The target is a DUF4878 domain-containing protein from an Acidobacteriota bacterium.

Target sequence: MLVMLALLAPAGDAAGPDLQSSTATESADQTAIRKVIGDYAKAIENKDLDLFKAVKPSLSADEERRARTAFASIQSQVVKITFLSIDVKEHQAVVKVTRRDTINGSIPGAFPQTFNMSKGRTGWVIDEIGR

Starting nanobody, numbered sequentially along the chain: QVQLVESGGGLVQAGGSLTLSCVASGRISSNSILGWFRQAPGKEREFVAAIVYIDGSTNYADSVKGRFTISRDDAKNTVYLQMNSLKPEETAVYYCAAFNYNFDDDDGDENDYWGQGTQVTVSS

Predicted complex (target, then binder):
């Protein structure tokens, strides 16, 4: 198809690297991983335990109880995730981020998180969250 | 590891006031939330008040807003709950808790800590 050859056209079209960049921006796995971690942040912000369990199915009954306690204890929580690295090896990934929360309108400061993730039949999930 | 010890419970008349204290031993993480919960007989434990460790912002259950005040004294490693205008339905065991808002799995044995509780009885 000549549309793909437009990457090489010198006639004033957008630079060819832009098309390669947009089509190969990240792997499909990296895009899915960013979405899962975004949903983790959304689960906290919306106090949505069902979404929390969807992104982290390994959540134990004790962890679920602790999440309910935290959700009850905070009036508002905004979670901003800045990705530092996404390292995918087959069906496993290690994702390093900087996280900044706004708690009840105040900003306590940024902290690191490391997400250990795996890909199953239904997609990527979070297995463990550390520093 | 953190240990939490509540004190200040007792018998009080309806409309009266009581101050609960919670002394923490050990290091409290900057990512911690300190809170008070209560459990009446035959009921589930319910949230009362919380304070975010690092910045001091607070949250209260709707049923206690305007009557209860959570505060802390960092020098004494102590969290307080001032309870005013107490009602008989606030009879319960009151628990102090410390827990994390970031949901990390790396904390080892426990992500949260609870005291043993202090009884508050509000007579009509």
């Amino acid at each position: 198809m000549l549309v793909m050859l437009a990457l090489l056209a010198p006639a004033g079209d957008a630079a060819g690297p832009d098309l390669q960049s947009s089509t190969a921006t990240e792997s499909a796995d990296q895009t899915a991983i960013r979405k899962v971690i975004g949903d983790y942040a959304k689960a906290i912000e919306n106090k949505d335990l069902d979404l929390f369990k969807a992104v982290k199915p390994s959540l134990s009954a004790d962890e679920e109880r602790r999440a309910r306690t935290a959700f009850a204890s905070i009036q508002s929580q905004v979670v901003k995730i800045t990705f530092l690295s996404i390292d995918v090896k087959e069906h496993q990934a290690v994702v390093k981020v900087t996280r900044r929360d706004t708690i009840n309108g105040s900003i306590p400061g940024a902290f690191p998180q490391t997400f250990n993730m795996s890909k199953g039949r239904t997609g990527w999930v979070i297995d463990e969250i550390g520093r | 590891q953190v240990q939490l010890v509540e004190s200040g419970g007792g018998l009080v008349q309806a409309g009266g006031s009581l101050t609960l204290s919670c002394v923490a031993s050990g290091r409290i993480s900057s990512n911690s939330i300190l809170g008070w919960f209560r459990q009446a007989p035959g009921k589930e434990r319910e949230f009362v008040a919380a304070i975010v460790y690092i910045d001091g912002s607070t949250n209260y259950a709707d049923s206690v807003k305007g009557r209860f005040t959570i505060s802390r004294d960092d020098a004494k490693n102590t969290v307080y709950l001032q309870m005013n205008s107490l009602k008989p339905e606030e009879t319960a065991v009151y628990y102090c808790a410390a827990f994390n808002y970031n949901f990390d799995d790396d904390d080892g044995d426990e992500n949260d800590y609870w005291g043993q509780g202090t009884q508050v009885t509000v007579s009509s």

All structures here are computed, and every effect on binding is judged from those predicted complexes rather than measured.

## Trial 1: positions 54 and 102

Is binding enhanced by asparagine in place of Ile54 and alanine in place of Asn102? In the starting nanobody, our first reference, Ile54 in CDR2 rests against the target's Pro108. Asn102 in CDR3 touches the target's Phe111, and its backbone hydrogen-bonds to Tyr40, Arg99 and Gln113.

Yes, predicted binding is enhanced, and this variant becomes the reference. Asn54 adds a hydrogen bond to the backbone of Pro108. Ala102 keeps the old contacts, suggesting that the backbone does the work there. Either substitution could explain the gain.

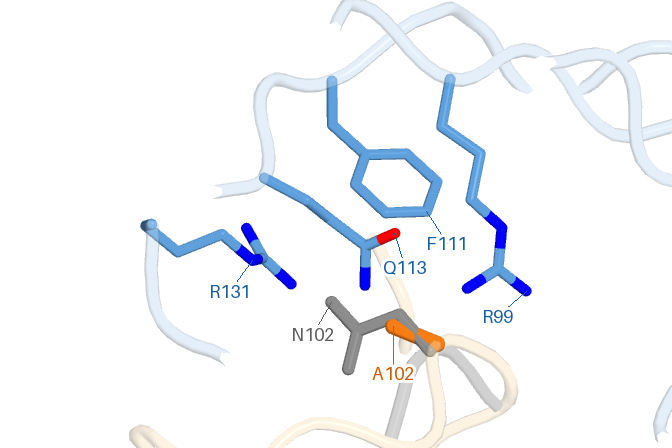
Alanine (orange) in place of Asn102 (gray), with the target's Arg99, Phe111, Gln113 and Arg131 in blue. The close-ups each come from a single predicted structure, whose polar contacts are dashed; the text goes by what most predictions agree on, which may be fewer bonds.

## Trial 2: positions 30 and 99

Are asparagine in place of Ser30 and tryptophan in place of Phe99 an upgrade? Ser30 in CDR1 has no lasting contact, while Phe99 in CDR3 lies against the target's helical Thr69, Ala70 and Ser73.

No, the prediction is a sideways move, so the reference stays. Asn30 makes no lasting contact either. Trp99 covers the same patch and hydrogen-bonds to Ser73, but losses elsewhere, including a hydrogen bond to the target's Tyr40, may offset that.

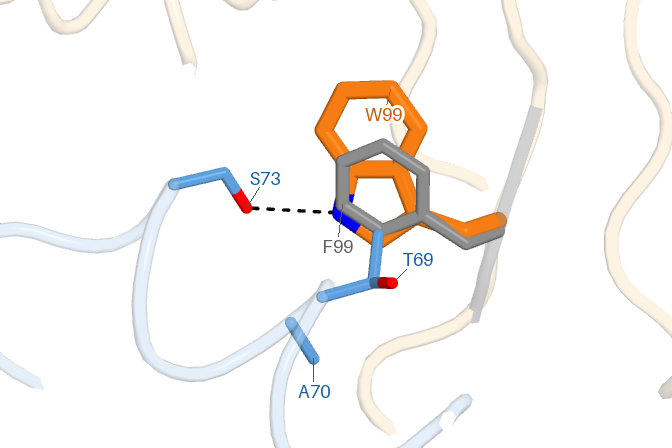
Tryptophan in place of Phe99, with the target's Thr69, Ala70 and Ser73.

## Trial 3: positions 31 and 102

Should we worry about arginine in place of both Asn31 and Ala102? Both touch the target's Phe111. Asn31 in CDR1 also hydrogen-bonds to its Arg131, while Ala102 makes its three backbone bonds.

Yes, binding is predicted to worsen, and neither is kept. Arg31 trades its contacts for a hydrogen bond to the target's Ala110 backbone. Arg102 loses the Gln113 bond and brings positive charge close to Arg131, so repulsion may contribute.

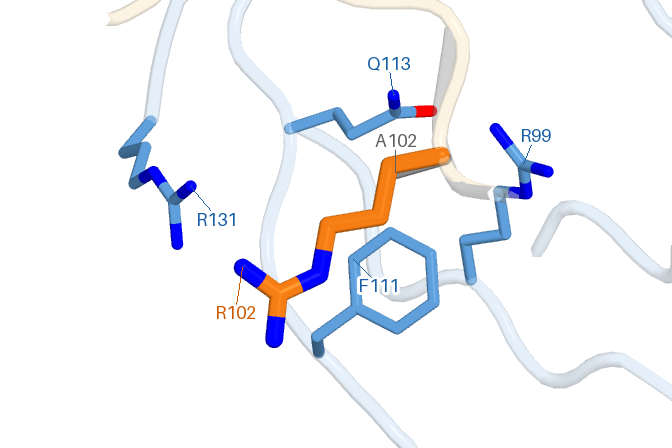
Arginine in place of Ala102, with the target's Arg99, Phe111, Gln113 and Arg131.

## Trial 4: positions 105 and 108

What should we expect from proline in place of Asp105 and valine in place of Gly108, both in CDR3? Asp105 forms a salt bridge with the target's Lys56, touches Glu128 and hydrogen-bonds to the backbone of Ile129, though it sits near the like-charged Glu63. Gly108 has no regular partner.

Predicted binding is impaired, so the reference stands. Pro105 merely leans on Glu63 and Ile129. Proline has neither a charge nor a backbone NH, which probably explains the lost bonds. Val108 finds no partner but might constrain the loop.

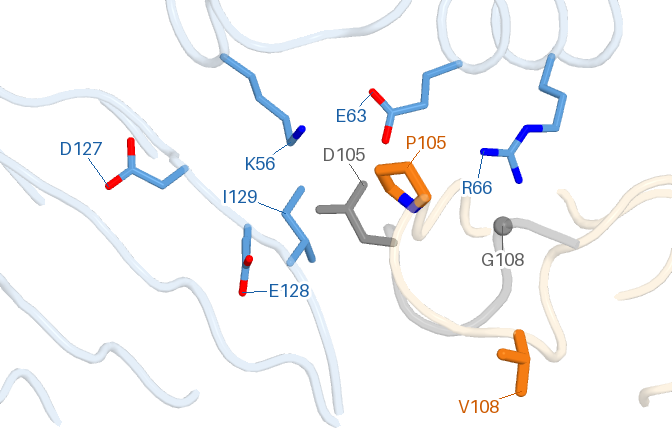
Proline in place of Asp105 and valine in place of Gly108, with target residues including Lys56, Glu63 and Ile129.

## Trial 5: positions 102 and 108

Would phenylalanine in place of Ala102 and aspartate in place of Gly108 hurt the binder's grip? Ala102 sits beside the target's Phe111, held by its backbone bonds, and Gly108 stays clear of the target.

Yes, the modelled grip weakens, and both are dropped. Phe102 keeps its bonds and reaches the target's Arg131, while Asp108 gains no contact. However, the binder's Val52 and Asn54 lose interactions with the target's Pro108. Bulk at 102 may shift the neighbouring loops, though losing the flexible glycine could also matter.

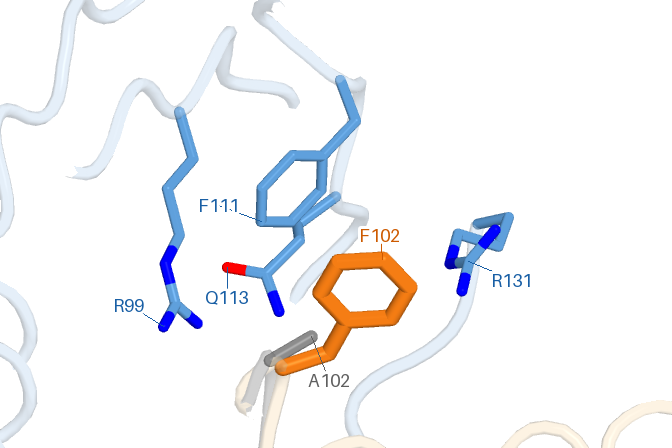
Phenylalanine in place of Ala102, with the target's Arg99, Phe111, Gln113 and Arg131.

## Trial 6: positions 31 and 54

Does binding improve with threonine in place of Asn31 and isoleucine in place of Asn54? Asn31 contacts the target's Phe111 and Arg131, and Asn54 hydrogen-bonds to its Pro108 backbone.

Yes, binding is predicted to improve, giving a new reference with Thr31, Ile54 and Ala102. Thr31 keeps both contacts, and Ile54 touches Pro108 without the hydrogen bond. The contacts don't explain the gain, but they suggest that this bond is dispensable.

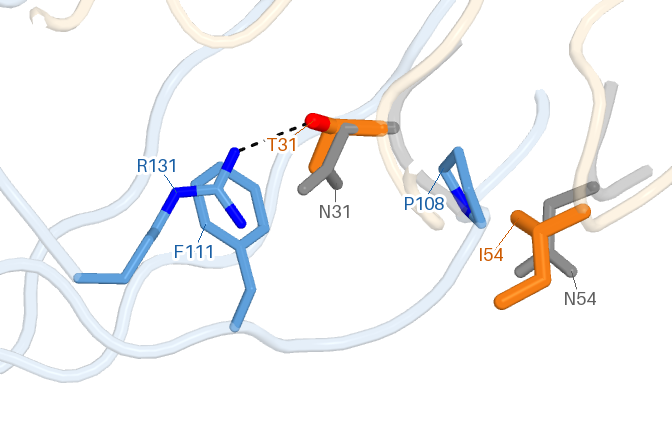
Threonine in place of Asn31 and isoleucine in place of Asn54, with the target's Pro108, Phe111 and Arg131.

## Trial 7: positions 57 and 59

Do methionine in place of Ser57 and phenylalanine in place of Asn59 upgrade CDR2? Ser57 only grazes the target's Ile103 and Ser106. Asn59 hydrogen-bonds to its Ser73 backbone and touches Gln75.

No, they are a large predicted downgrade and are discarded. The variant has no reliable docked position, so its contacts can't be read. Two bulky, nonpolar side chains may fit poorly against this largely polar edge.

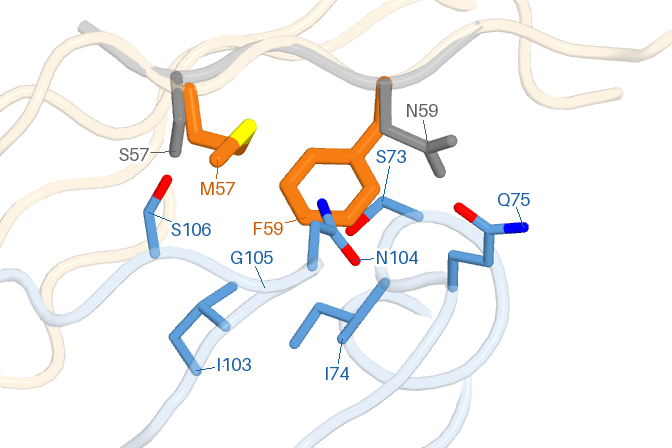
Methionine in place of Ser57 and phenylalanine in place of Asn59, laid onto the reference pose beside the target's Ser73, Gln75, Ile103 and Ser106.

## Trial 8: positions 33 and 112

Could aspartate in place of Ile33 and tyrosine in place of Asp112 wreck binding? Ile33 in CDR1 meets the target's Ile74. Asp112 in CDR3 forms a salt bridge with its Arg65 and lies against Arg66.

Yes, predicted binding is far worse, and the reference holds. No trustworthy complex emerges. One substitution puts charge at a hydrophobic contact and the other removes an acid beside two arginines, so either could be responsible.

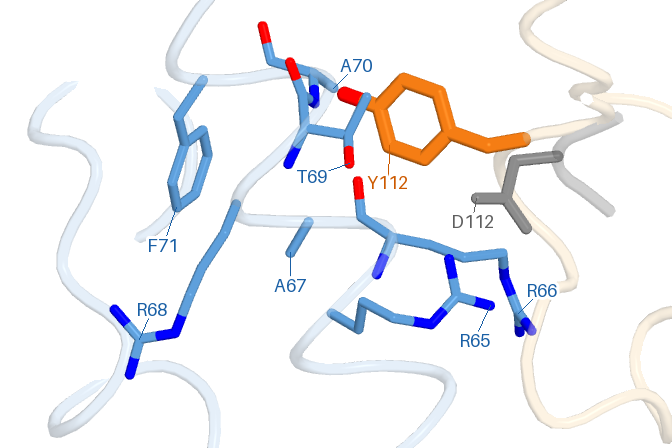
Tyrosine in place of Asp112, laid onto the reference pose beside the target's Arg65 to Phe71.

## Trial 9: positions 54 and 112

How should asparagine in place of Ile54 and glutamate in place of Asp112 fare? Ile54 touches the target's Pro108, while Asp112 engages its Arg65 and Arg66.

Predicted binding is comparable, so the reference is unchanged. Asn54 regains its hydrogen bond to Pro108. Glu112 stays against Arg66 but loses the Arg65 salt bridge. The effects may cancel, or negative charge near the arginines may be enough.

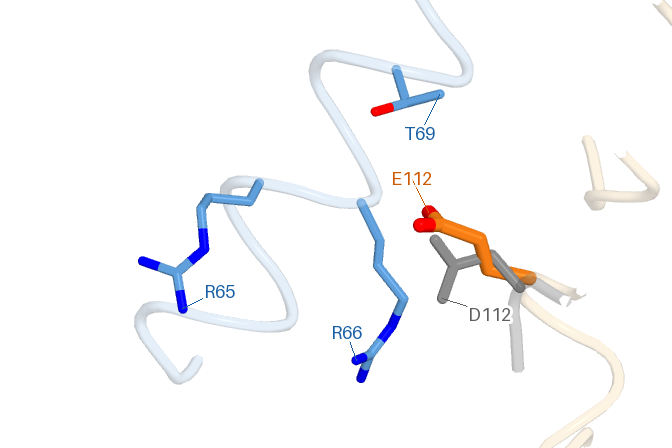
Glutamate in place of Asp112, with the target's Arg65, Arg66 and Thr69.

## Trial 10: positions 58 and 105

Would serine in place of Thr58 and tyrosine in place of Asp105 loosen the hold? Thr58 in CDR2 just brushes the target's Asn104, whereas Asp105 bonds to its Lys56 and Ile129.

Yes, the predicted hold is much weaker, and neither is kept. Ser58 still brushes Asn104. Tyr105 spreads over the target's Phe111, Gln113 and Ile129 to Arg131, with new hydrogen bonds to Arg66 and Pro112. That broader contact apparently cannot replace the aspartate's salt bridge and backbone pairing.

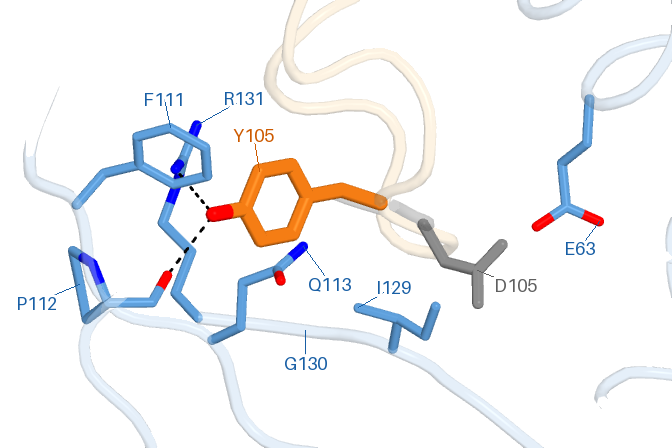
Tyrosine in place of Asp105, with target residues including Phe111, Gln113, Ile129 and Arg131.

## Trial 11: positions 59 and 103

Is binding enhanced by tyrosine in place of Asn59 and methionine in place of Phe103? Asn59 contacts the target's Ser73 and Gln75. Phe103 in CDR3 fills a hydrophobic pocket lined by the target's Ile44, Phe52, Ala67, Ala70 and Phe71.

No, predicted binding is diminished, and the reference remains. Met103 reaches the same lining, but a flexible chain may fill it less snugly than a ring. Tyr59 could also contribute, since it shifts from Gln75 to the target's Ile74 and Asn104 while still bonding to Ser73.

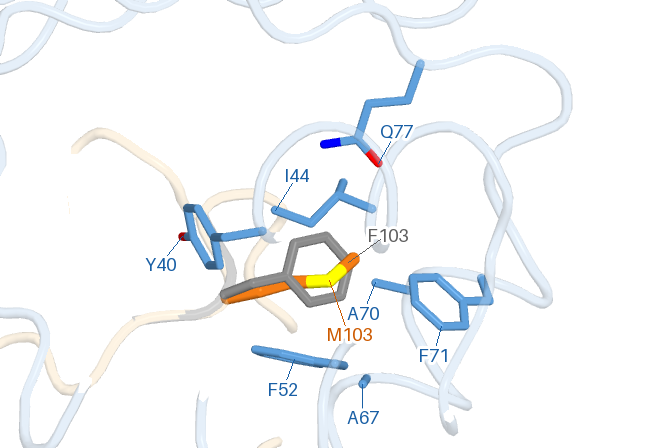
Methionine in place of Phe103, with target residues including Ile44, Phe52, Ala67, Ala70 and Phe71.

## Trial 12: positions 50 and 103

Are valine in place of Ala50 and serine in place of Phe103 a step up? Ala50 in CDR2 skims the target's Ser73. Phe103 occupies the pocket, with its backbone bonded to the target's Tyr40.

No, the prediction is a big step down, so both are dropped. Val50 sits more firmly against Ser73, but Ser103 touches only the target's Arg66. A small polar side chain cannot fill a greasy pocket, which is probably the main cost.

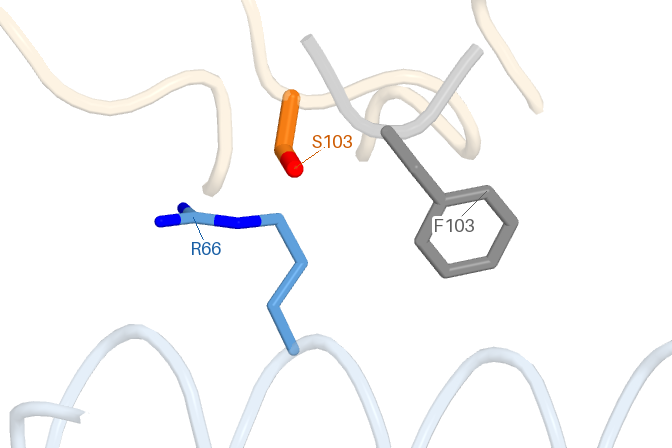
Serine in place of Phe103, with the old binder laid onto the new pose beside the target's Arg66.

## Trial 13: positions 101 and 104

Are leucine in place of Tyr101 and glutamine in place of Asp104 cause for concern? In CDR3, Tyr101 lies against the target's Asp101, Ile103, Pro108 and Phe111, with backbone bonds to Gln77 and Arg99. Asp104 touches the target's Ile129, hydrogen-bonds to Gln113 and forms a salt bridge with Arg131.

Yes, binding is predicted to worsen sharply, and the reference stays. Leu101 keeps only the target's Ile103, and Gln104 hardly reaches Ile129. Losing the broad ring and losing the charge may both contribute.

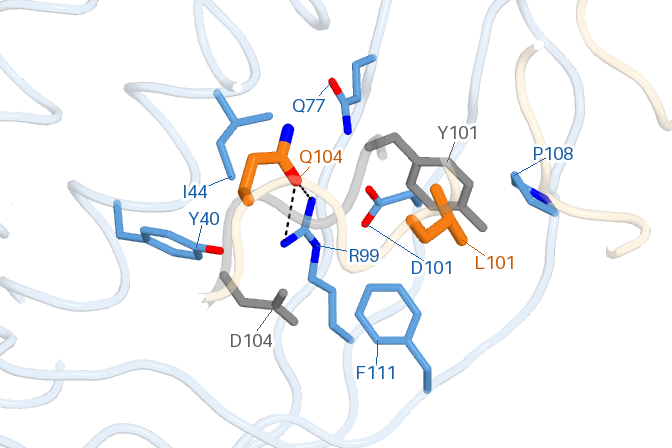
Leucine in place of Tyr101 and glutamine in place of Asp104, with target residues including Gln77, Arg99, Pro108 and Phe111.

## Trial 14: positions 99 and 112

What is the outlook for leucine in place of both Phe99 and Asp112? Phe99 covers the target's Thr69, Ala70 and Ser73, and Asp112 sits by Arg65 and Arg66 on the same helix.

Predicted binding is severely impaired, and neither is retained. The binder finds no convincing placement. As in trial 8, this follows removal of the acid at 112, but the missing ring at 99 could matter just as much.

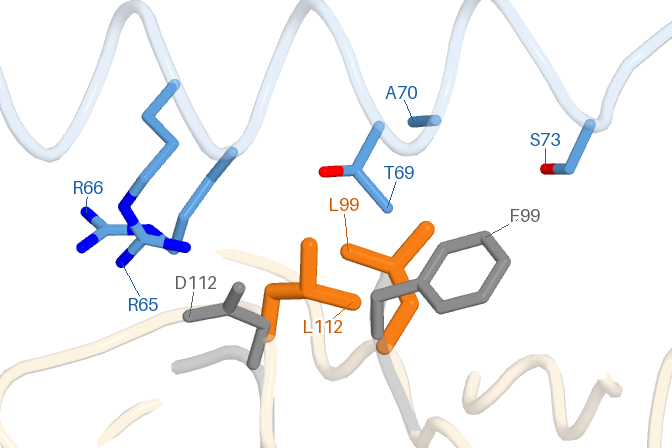
Leucine in place of Phe99 and Asp112, laid onto the reference pose beside the target's Arg65, Arg66, Thr69, Ala70 and Ser73.

## Trial 15: positions 58 and 104

Would serine in place of Thr58 and valine in place of Asp104 hurt the grip? Thr58 scarcely meets the target's Asn104, while Asp104 bonds to its Gln113 and Arg131.

Yes, the computed grip weakens, so the reference stands. Ser58 changes little, but Val104 can make neither bond. The binder's neighbouring Asp105 also loses its salt bridge to the target's Lys56, suggesting that Asp104 helps position this stretch of loop.

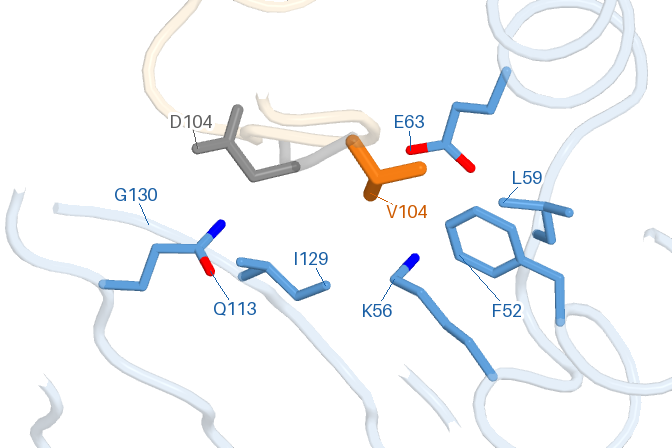
Valine in place of Asp104, with target residues including Lys56, Gln113 and Ile129.

## Trial 16: positions 54 and 99

Is binding enhanced by asparagine in place of Ile54 and tryptophan in place of Phe99? Ile54 rests on the target's Pro108, and Phe99 on its Thr69, Ala70 and Ser73.

Yes, predicted binding is enhanced, and this becomes the reference. Both keep their contacts and add a hydrogen bond, Asn54 to the Pro108 backbone and Trp99 to Ser73. Those bonds may help together, but each substitution also appeared in a neutral pair, so neither earns the credit alone.

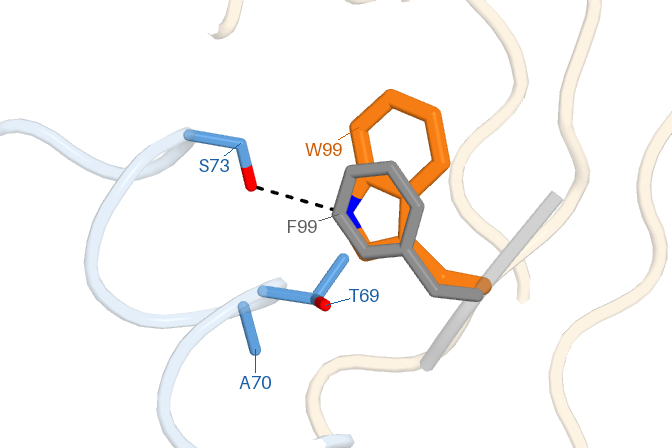
Tryptophan in place of Phe99, with the target's Thr69, Ala70 and Ser73.

## Trial 17: positions 55 and 105

Are glutamate in place of Asp55 and tyrosine in place of Asp105 an upgrade? Asp55 in CDR2 touches the target's Pro108, and Asp105 bonds to its Lys56 and Ile129.

No, they are a predicted downgrade and are not kept. Glu55 gains a hydrogen bond to the target's Ser106. Tyr105 again lies along Ile129 to Arg131 without the aspartate's bonds, the likelier cost given trials 4 and 10.

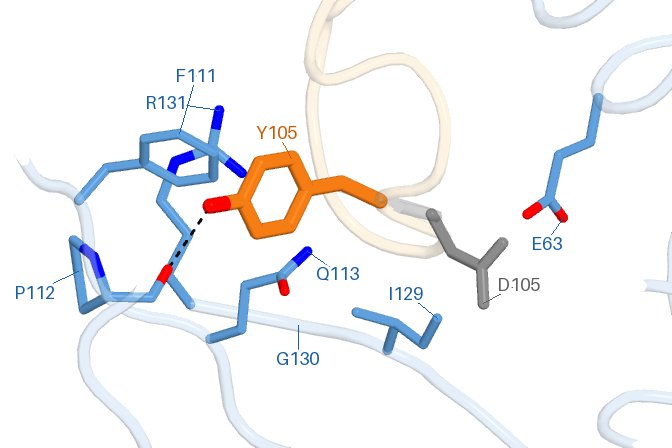
Tyrosine in place of Asp105, with target residues including Pro112, Gln113, Ile129 and Arg131.

## What this target wants

The best design comes from trial 16 and carries Thr31, Asn54, Trp99 and Ala102. It has a confidently modelled interface and is predicted to bind far better than the starting nanobody.

Final sequence: QVQLVESGGGLVQAGGSLTLSCVASGRISSTSILGWFRQAPGKEREFVAAIVYNDGSTNYADSVKGRFTISRDDAKNTVYLQMNSLKPEETAVYYCAAWNYAFDDDDGDENDYWGQGTQVTVSS

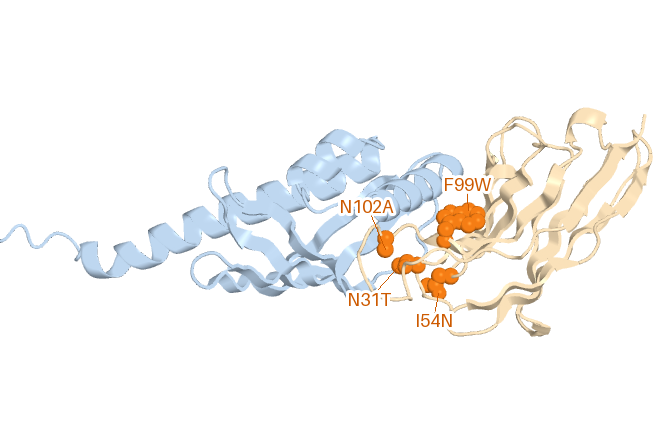
The final complex, with the target in pale blue, the binder in pale orange and side chains that differ from the start as orange spheres.

The predictions favor an interface carried by CDR3, though paired substitutions make each position's role an inference. They favor three aromatic rings on the binder: Phe103 in the hydrophobic pocket, Tyr101 against the target's Pro108 and Phe111, and tryptophan or phenylalanine at 99 along the helix. They also favor acids facing the target's positive charges, with Asp104 at Arg131, Asp105 at Lys56, and aspartate or glutamate at 112 beside Arg65 and Arg66.

Around that core, the preferred binder has a small residue at 102, where the backbone does the bonding, a small polar one such as threonine at 31, and hydrophobic Ile33. Position 54 accepts asparagine or isoleucine. The predictions argue against shrinking the rings, neutralizing those acids, placing arginine near the target's Arg131, or adding bulk at binder positions 57, 59 and 102.